Q: The most distinctive residue of this site is a cysteine, the one that serves as the catalytic nucleophile in this enzyme family. It belongs to the dual specificity protein phosphatase 23-like isoform X2 of Daphnia carinata, and the design is a 63-residue minibinder.

The target sequence, possibly a single domain, is MCSTTPKNFSWLEDGKIAALAFPDKREDLEFLANHGIRYLVTLTKELKPNTEEVPALIVVNICVDDYCTFTMEQVQQFIGICEKALEENQGVAVHCRAGIGRTGTLLACYLCLLVLTPQPVGTCLNS

The starting binder is NLKIYFDNMSPVELVEFFFELFEELQDKSEDEIKKALRELIPDEELFEEFFSKFIKVIKYVKQ

Co-folded model of the target and the binder:
Amino acid sequence: MCSTTPKNFSWLEDGKIAALAFPDKREDLEFLANHGIRYLVTLTKELKPNTEEVPALIVVNICVDDYCTFTMEQVQQFIGICEKALEENQGVAVHCRAGIGRTGTLLACYLCLLVLTPQPVGTCLNS
Amino acid sequence: NLKIYFDNMSPVELVEFFFELFEELQDKSEDEIKKALRELIPDEELFEEFFSKFIKVIKYVKQ
């Protein structure tokens, strides 16, 4: 039974969005998939998690350099993933290789946008 | 309403605005954060939802 919780895993919105430290083993990826997470958003240049062993999990890379802010395209891509997951009643997990600061910033931005903009279920956030 | 105000901002502008807000407030006390967000978000339902999620993110980042 795969029951170990990935390092620093936390639901920020139950069943919808979570954050975690870098998932460095197969059990971490299996945990995400078994707990309703379909999308794993990575914020580093390298795709470290090998998801071929957990095909139910979709990895999306939104690479953000340490010296750069998010571009409009990156923000729209992330929001689009979250909207698609919400429409499918699936979760999103976000991780960052080096630390949780950039992960937290992106999650805060998403939570603010979710609260402050109208988002009917199944609607693309393209305002 | 804040909803109408933020509907006039592009997604990048919103992210940069909330990123700056997050960086400014993350080291303040929960009461100071509540006061600042109350002034920014006068609608009670939006404020309570936003404040709750904002505090969750801060606590996650700081652990």
């Amino acid at each position: 039974m795969c029951s170990t919780t990935p390092k620093n895993f936390s639901w920020l919105e139950d069943g919808k969005i979570a954050a975690l430290a870098f998932p460095d083993k197969r059990e971490d990826l299996e945990f995400l998939a078994n707990h309703g997470i379909r999308y794993l958003v990575t914020l580093t240049k390298e795709l470290k998690p090998n998801t071929e062993e957990v095909p139910a999990l979709i990895v999306v890379n939104i690479c953000v350099d340490d010296y750069c802010t998010f571009t409009m395209e990156q923000v729209q891509q992330f929001i689009g993933i979250c909207e698609k997951a919400l429409e499918e009643n699936q979760g999103v997990a976000v991780h960052c290789r080096a630390g949780i600061g950039r992960t937290g910033t992106l999650l805060a931005c998403y939570l603010c946008l979710l609260v402050l903009t109208p988002q009917p279920v199944g609607t693309c956030l393209n305002s | 309403n804040l909803k109408i105000y933020f509907d006039n901002m592009s997604p990048v502008e919103l992210v940069e605005f909330f990123f700056e807000l997050f960086e400014e407030l993350q080291d303040k006390s929960e009461d100071e954060i509540k006061k600042a967000l109350r002034e920014l978000i006068p609608d009670e339902e939006l404020f309570e939802e936003f404040f709750s999620k904002f505090i969750k993110v801060i606590k996650y980042v700081k652990q």

What kind of evidence is there?

A: Every structure and outcome here is computed, and none has been tested in the laboratory. Each variant is compared with the parent sequence, meaning the best design so far, and all replacements are in the binder. At the outset, the model cannot place the binder on the target with confidence.

Q: What does F50Y/K53R, in the binder's fourth helix, do?

A: Predicted affinity is about the same. The added hydroxyl and the swap of one positive side chain for another leave the placement uncertain, so there are no reliable contacts to compare.

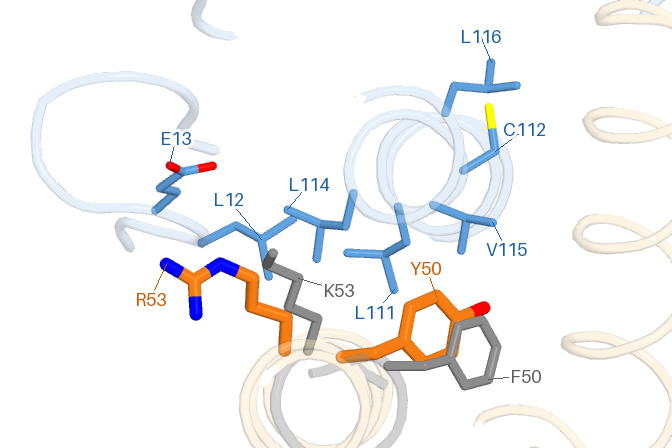
F50Y/K53R near target E13, L111, C112 and V115, with old side chains gray, new ones orange and target residues blue. Dashes in these pictures mark polar contacts in a single prediction; the text follows the consensus of the predictions, so the two can differ.

Q: And V12A/E49A, in the second and fourth helices?

A: Predicted binding hardly moves. Binder A12 now grazes target M72 and A49 rests against target V115, but these small contacts bring no advantage, and the parent sequence stays.

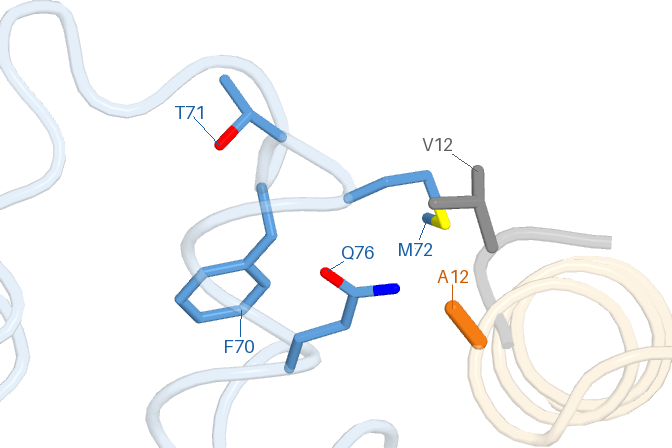
V12A beside target F70, T71, M72 and Q76.

Q: What about V57L, in the fourth helix?

A: The model finds it no more or less likely to bind. Leucine adds a carbon to an already hydrophobic side chain, and the binder still has no settled position.

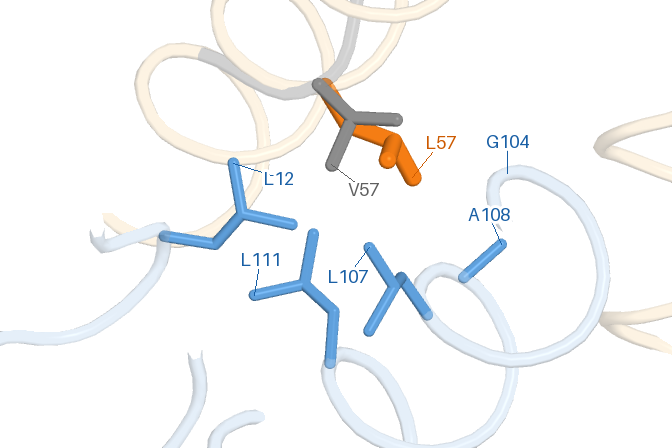
V57L with target L12, G104, L107, A108 and L111.

Q: How does D7V/L14E fare?

A: Predicted affinity holds roughly level. A negative charge leaves the first helix and another appears in the second, with the docking as uncertain as before.

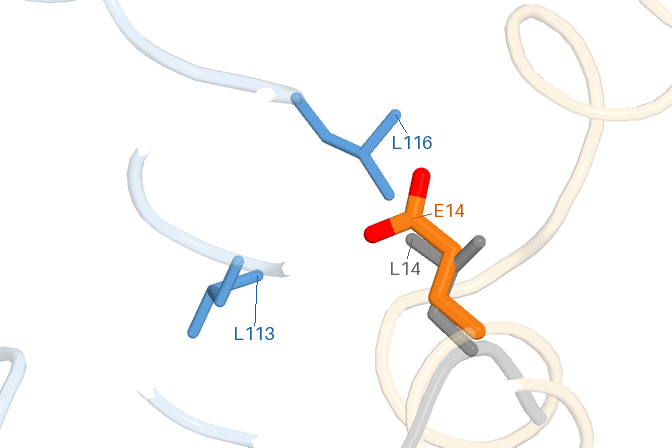
L14E near target L113 and L116, with the old binder laid onto the new pose.

Q: What happens with K53R/Y60G, both in the fourth helix?

A: It is predicted to impair binding. Neither version docks convincingly, so contacts cannot explain the drop. K53R also appears in a neutral variant, which casts suspicion on Y60G: glycine removes a large ring and tends to destabilize helices.

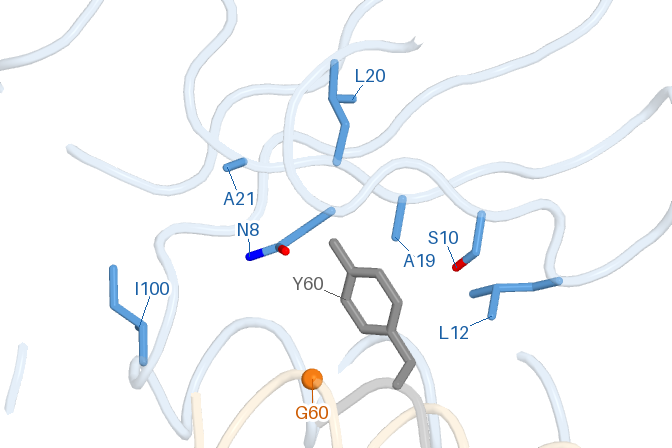
Y60G among target N8, S10, L12, A19 and L20.

Q: And E49K/V61A, along the same helix?

A: The prediction is essentially unchanged. Reversing one charge and trimming a valine near the binder's end still gives no dependable placement.

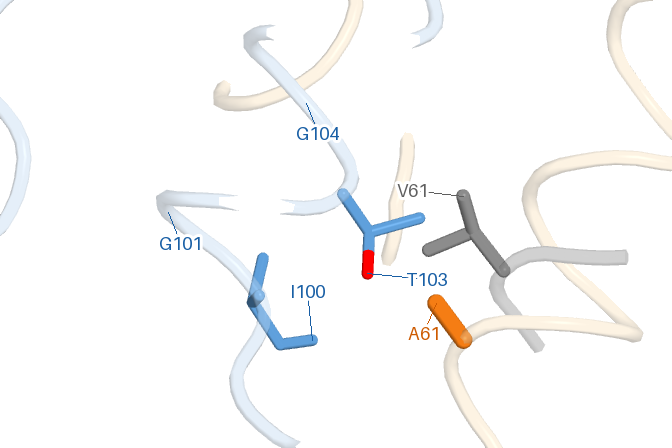
V61A near target I100, G101, T103 and G104.

Q: What does V57I do?

A: Predicted affinity stays about where it was. The isoleucine does find a hydrophobic spot against target L12, G104, L107 and L111, but that is not enough to displace the parent sequence.

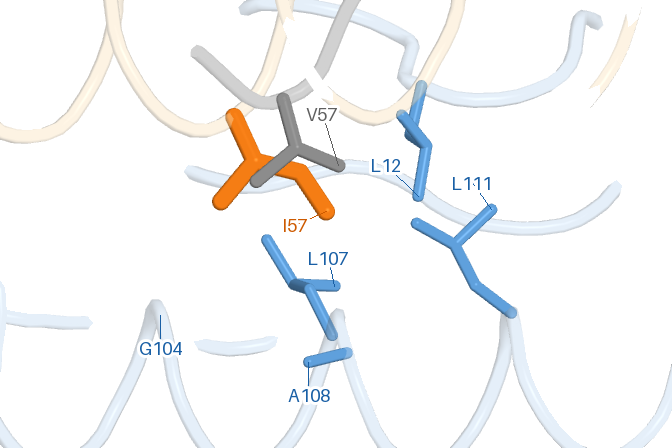
V57I with target L12, G104, L107, A108 and L111.

Q: How about V15I/E49N?

A: By the model, binding is about equally likely. Binder I15, in the second helix, lies against target V75 and C109, while N49 only brushes target L125. The starting design remains the parent sequence.

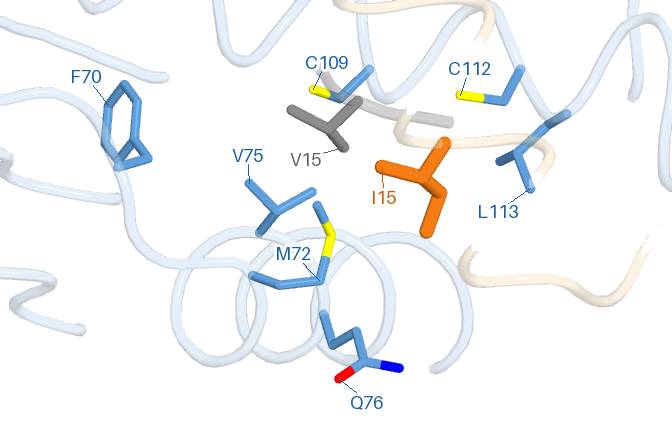
V15I near target M72, V75, Q76 and C109.

Q: What comes of F50I alone?

A: Predicted affinity rises sharply. The binder now takes a defined position, with I50 against target C112 and V115. A compact, branched side chain may fit this helical surface better than a ring, which would also agree with the lack of gain from tyrosine. F50I enters the parent sequence.

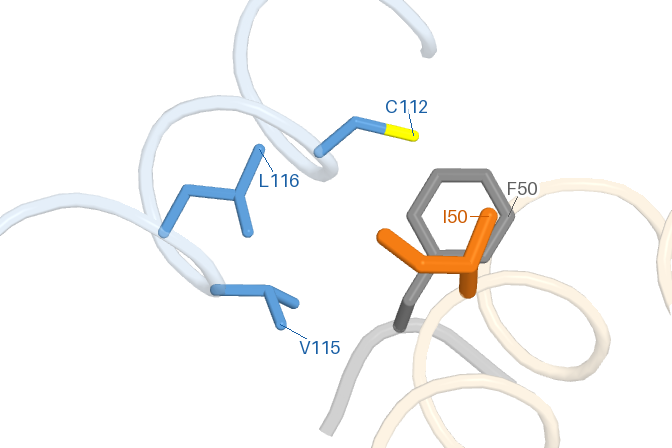
F50I against target C112, V115 and L116.

Q: And V12T/I50S on that background?

A: This variant is less likely to bind, by the model. Binder T12 skims target M72 and Q76, where valine only skimmed Q76. S50 keeps just a light touch on target C112, V115 and L116, and binder F54 loses target C112. A small polar serine probably covers this patch poorly, though T12 may contribute too.

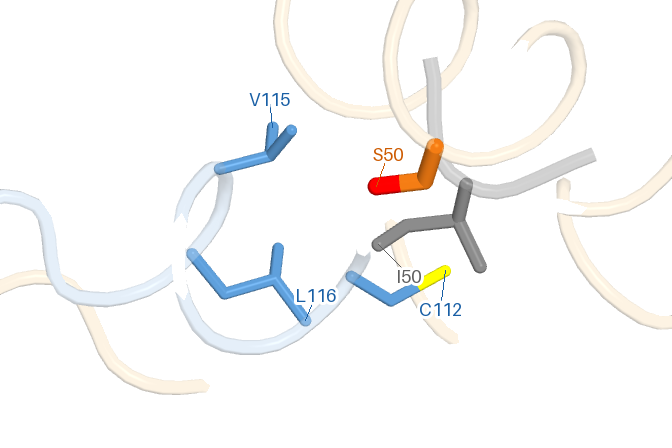
I50S beside target C112, V115 and L116.

Q: What does L2M/L46Y do?

A: It is predicted to improve binding greatly, and both replacements are carried forward. Position 2, in a binder loop, makes no lasting contact before or after. In the fourth helix, L46 meets target L116, whereas Y46 spans V115 as well, and binder F18 gains target C109. The broader ring is the likelier cause, although it is not tried alone.

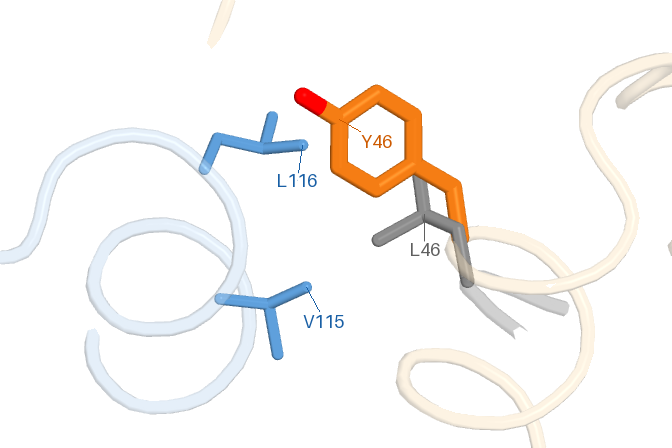
L46Y against target V115 and L116.

Q: What about F19M/Y46I?

A: Predicted affinity falls steeply. Binder M19, in the second helix, keeps target V75, T105 and C109 but gives up the phenylalanine's contact with M72. I46 holds target L116 and loses V115. Both replacements remove a ring, and this variant cannot separate their effects.

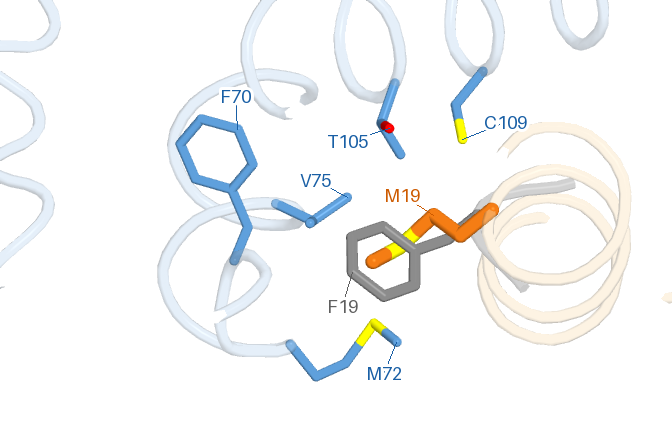
F19M among target F70, M72, V75, T105 and C109.

Q: How does K53Y/K56I turn out?

A: The model makes it far less likely to bind, and the defined placement disappears. In the parent sequence, binder K53 forms a salt bridge with target E13 and lies along L111 and V115. Binder K56 rests on target L12 and hydrogen-bonds to its backbone. Lysine offers both a greasy stem and a charged tip, and losing those tips plausibly explains the result.

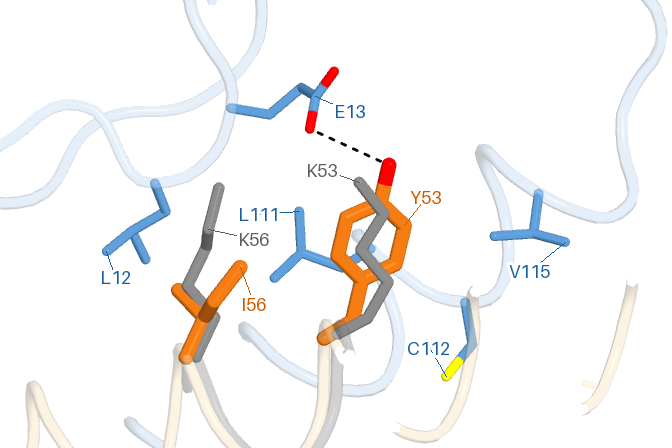
K53Y/K56I near target L12, E13, L111 and V115.

Q: And V57F?

A: A large loss of binding is predicted. Binder V57 nestles against target G104, L107 and A108, whereas with phenylalanine no reliable pose remains. The ring is probably too bulky so close to the target helix. Leucine and isoleucine make little difference here, though only in a parent sequence that is already poorly placed.

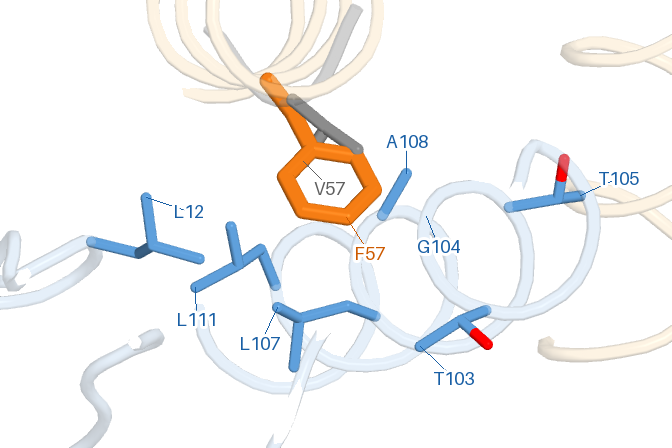
V57F with target L12, G104, L107, A108 and L111.

Q: What does F6S/E49K do?

A: Predicted affinity barely shifts, so the parent sequence stands. In the first helix, S6 loses the phenylalanine's contact with target L116, which binder Y5 picks up, perhaps compensating. Position 49 touches target V115 with either charge, although binder Y46 loses that contact.

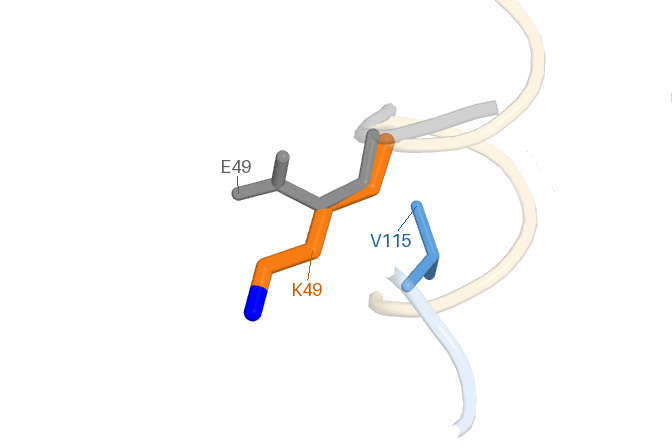
E49K beside target V115.

Q: What about V15I/F19M, together in the second helix?

A: Predicted affinity rises, and this becomes the parent sequence. Binder V15 touches target Q76, I79 and L113, while I15 keeps I79 and shifts to M72, V75 and C109. M19 trades target M72 for F70, retaining V75, T105 and C109. Binder V12 also gains target M72, and F54 gains target A108.

A larger isoleucine and a flexible methionine, one turn apart, may share this surface well, though neither can be credited alone. The result also suggests that the loss with F19M/Y46I comes from Y46I, or from methionine lacking I15 beside it.

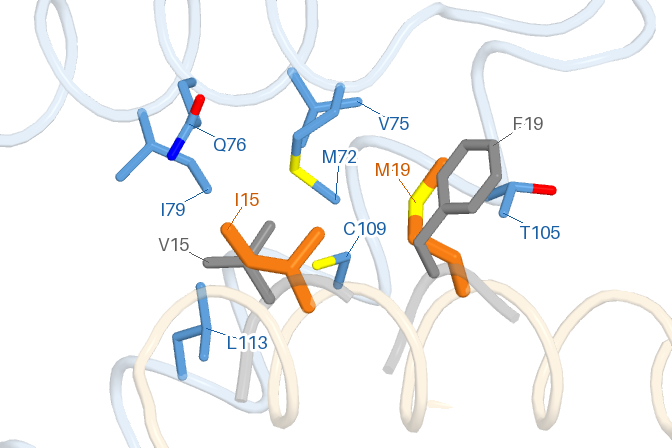
V15I/F19M against target M72, V75, I79, T105 and C109.

Q: And F18Y, in the same helix?

A: It is predicted to impair binding severely. Either ring touches target C109, C112, L113 and L116. Binder I50 gains target V115, but I15 loses target I79 and M19 loses target F70. The hydroxyl may be costly to bury among these nonpolar residues and may nudge the helix aside.

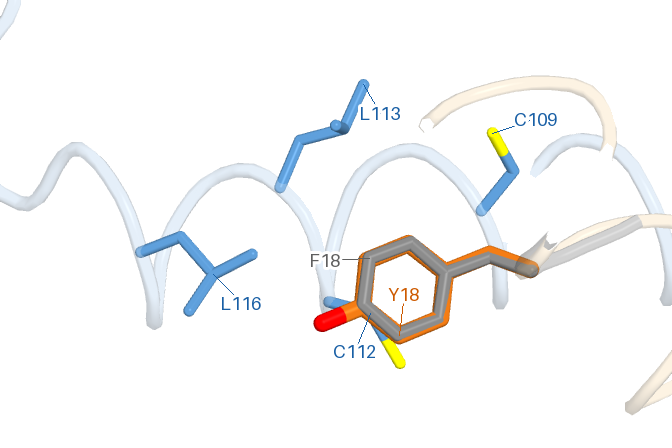
F18Y against target C109, C112, L113 and L116.

Q: What happens with F54D, in the fourth helix?

A: By the model, binding becomes much less likely. Binder F54 covers target A108 and C112, and with aspartate the binder has no trustworthy placement. A short, charged side chain presumably leaves a gap and finds no partner on this nonpolar patch.

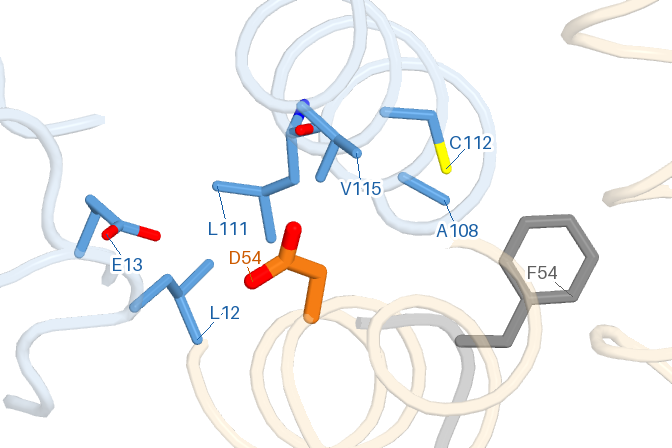
F54D near target A108, L111 and C112, with the variant laid onto the earlier design's pose.

Q: Which design comes out best overall?

A: The one carrying L2M/V15I/F19M/L46Y/F50I. It has a confidently modelled interface and is predicted to bind far better than the start.

Its sequence is NMKIYFDNMSPVELIEFFMELFEELQDKSEDEIKKALRELIPDEEYFEEIFSKFIKVIKYVKQ

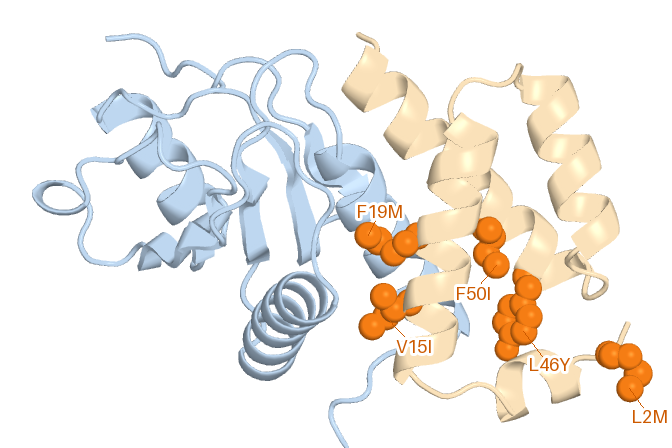
The whole final complex, with the target pale blue, the binder pale orange and side chains that differ from the start as orange spheres.

Q: What does this target want from a binder?

A: The predictions favor two helices covering the largely hydrophobic target helix from G104 to L116. On the binder's second helix, they favor isoleucine at 15 paired with methionine at 19, reaching toward target F70, M72 and V75, and phenylalanine at 18 over target C109, C112 and L113. On the fourth, they favor tyrosine at 46 across target V115 and L116, compact isoleucine at 50 and phenylalanine at 54 over target C112, and a small hydrophobic residue at 57.

Polar contacts border this core. Binder K53 pairs with target E13, and K56 bonds to the backbone of target L12. Binder Y60 bonds to the backbone of target N8 and L20 and touches the catalytic cysteine, C96. Binder E23 hydrogen-bonds to target T105, though no variant probes it.

Binder positions 6 and 49 appear tolerant. The predictions argue against a hydroxyl on the ring at 18, aspartate at 54, a bulky ring at 57 and replacing both lysines with uncharged residues. Less firmly, since other replacements accompany them, they disfavor isoleucine at 46, serine at 50 and glycine at 60.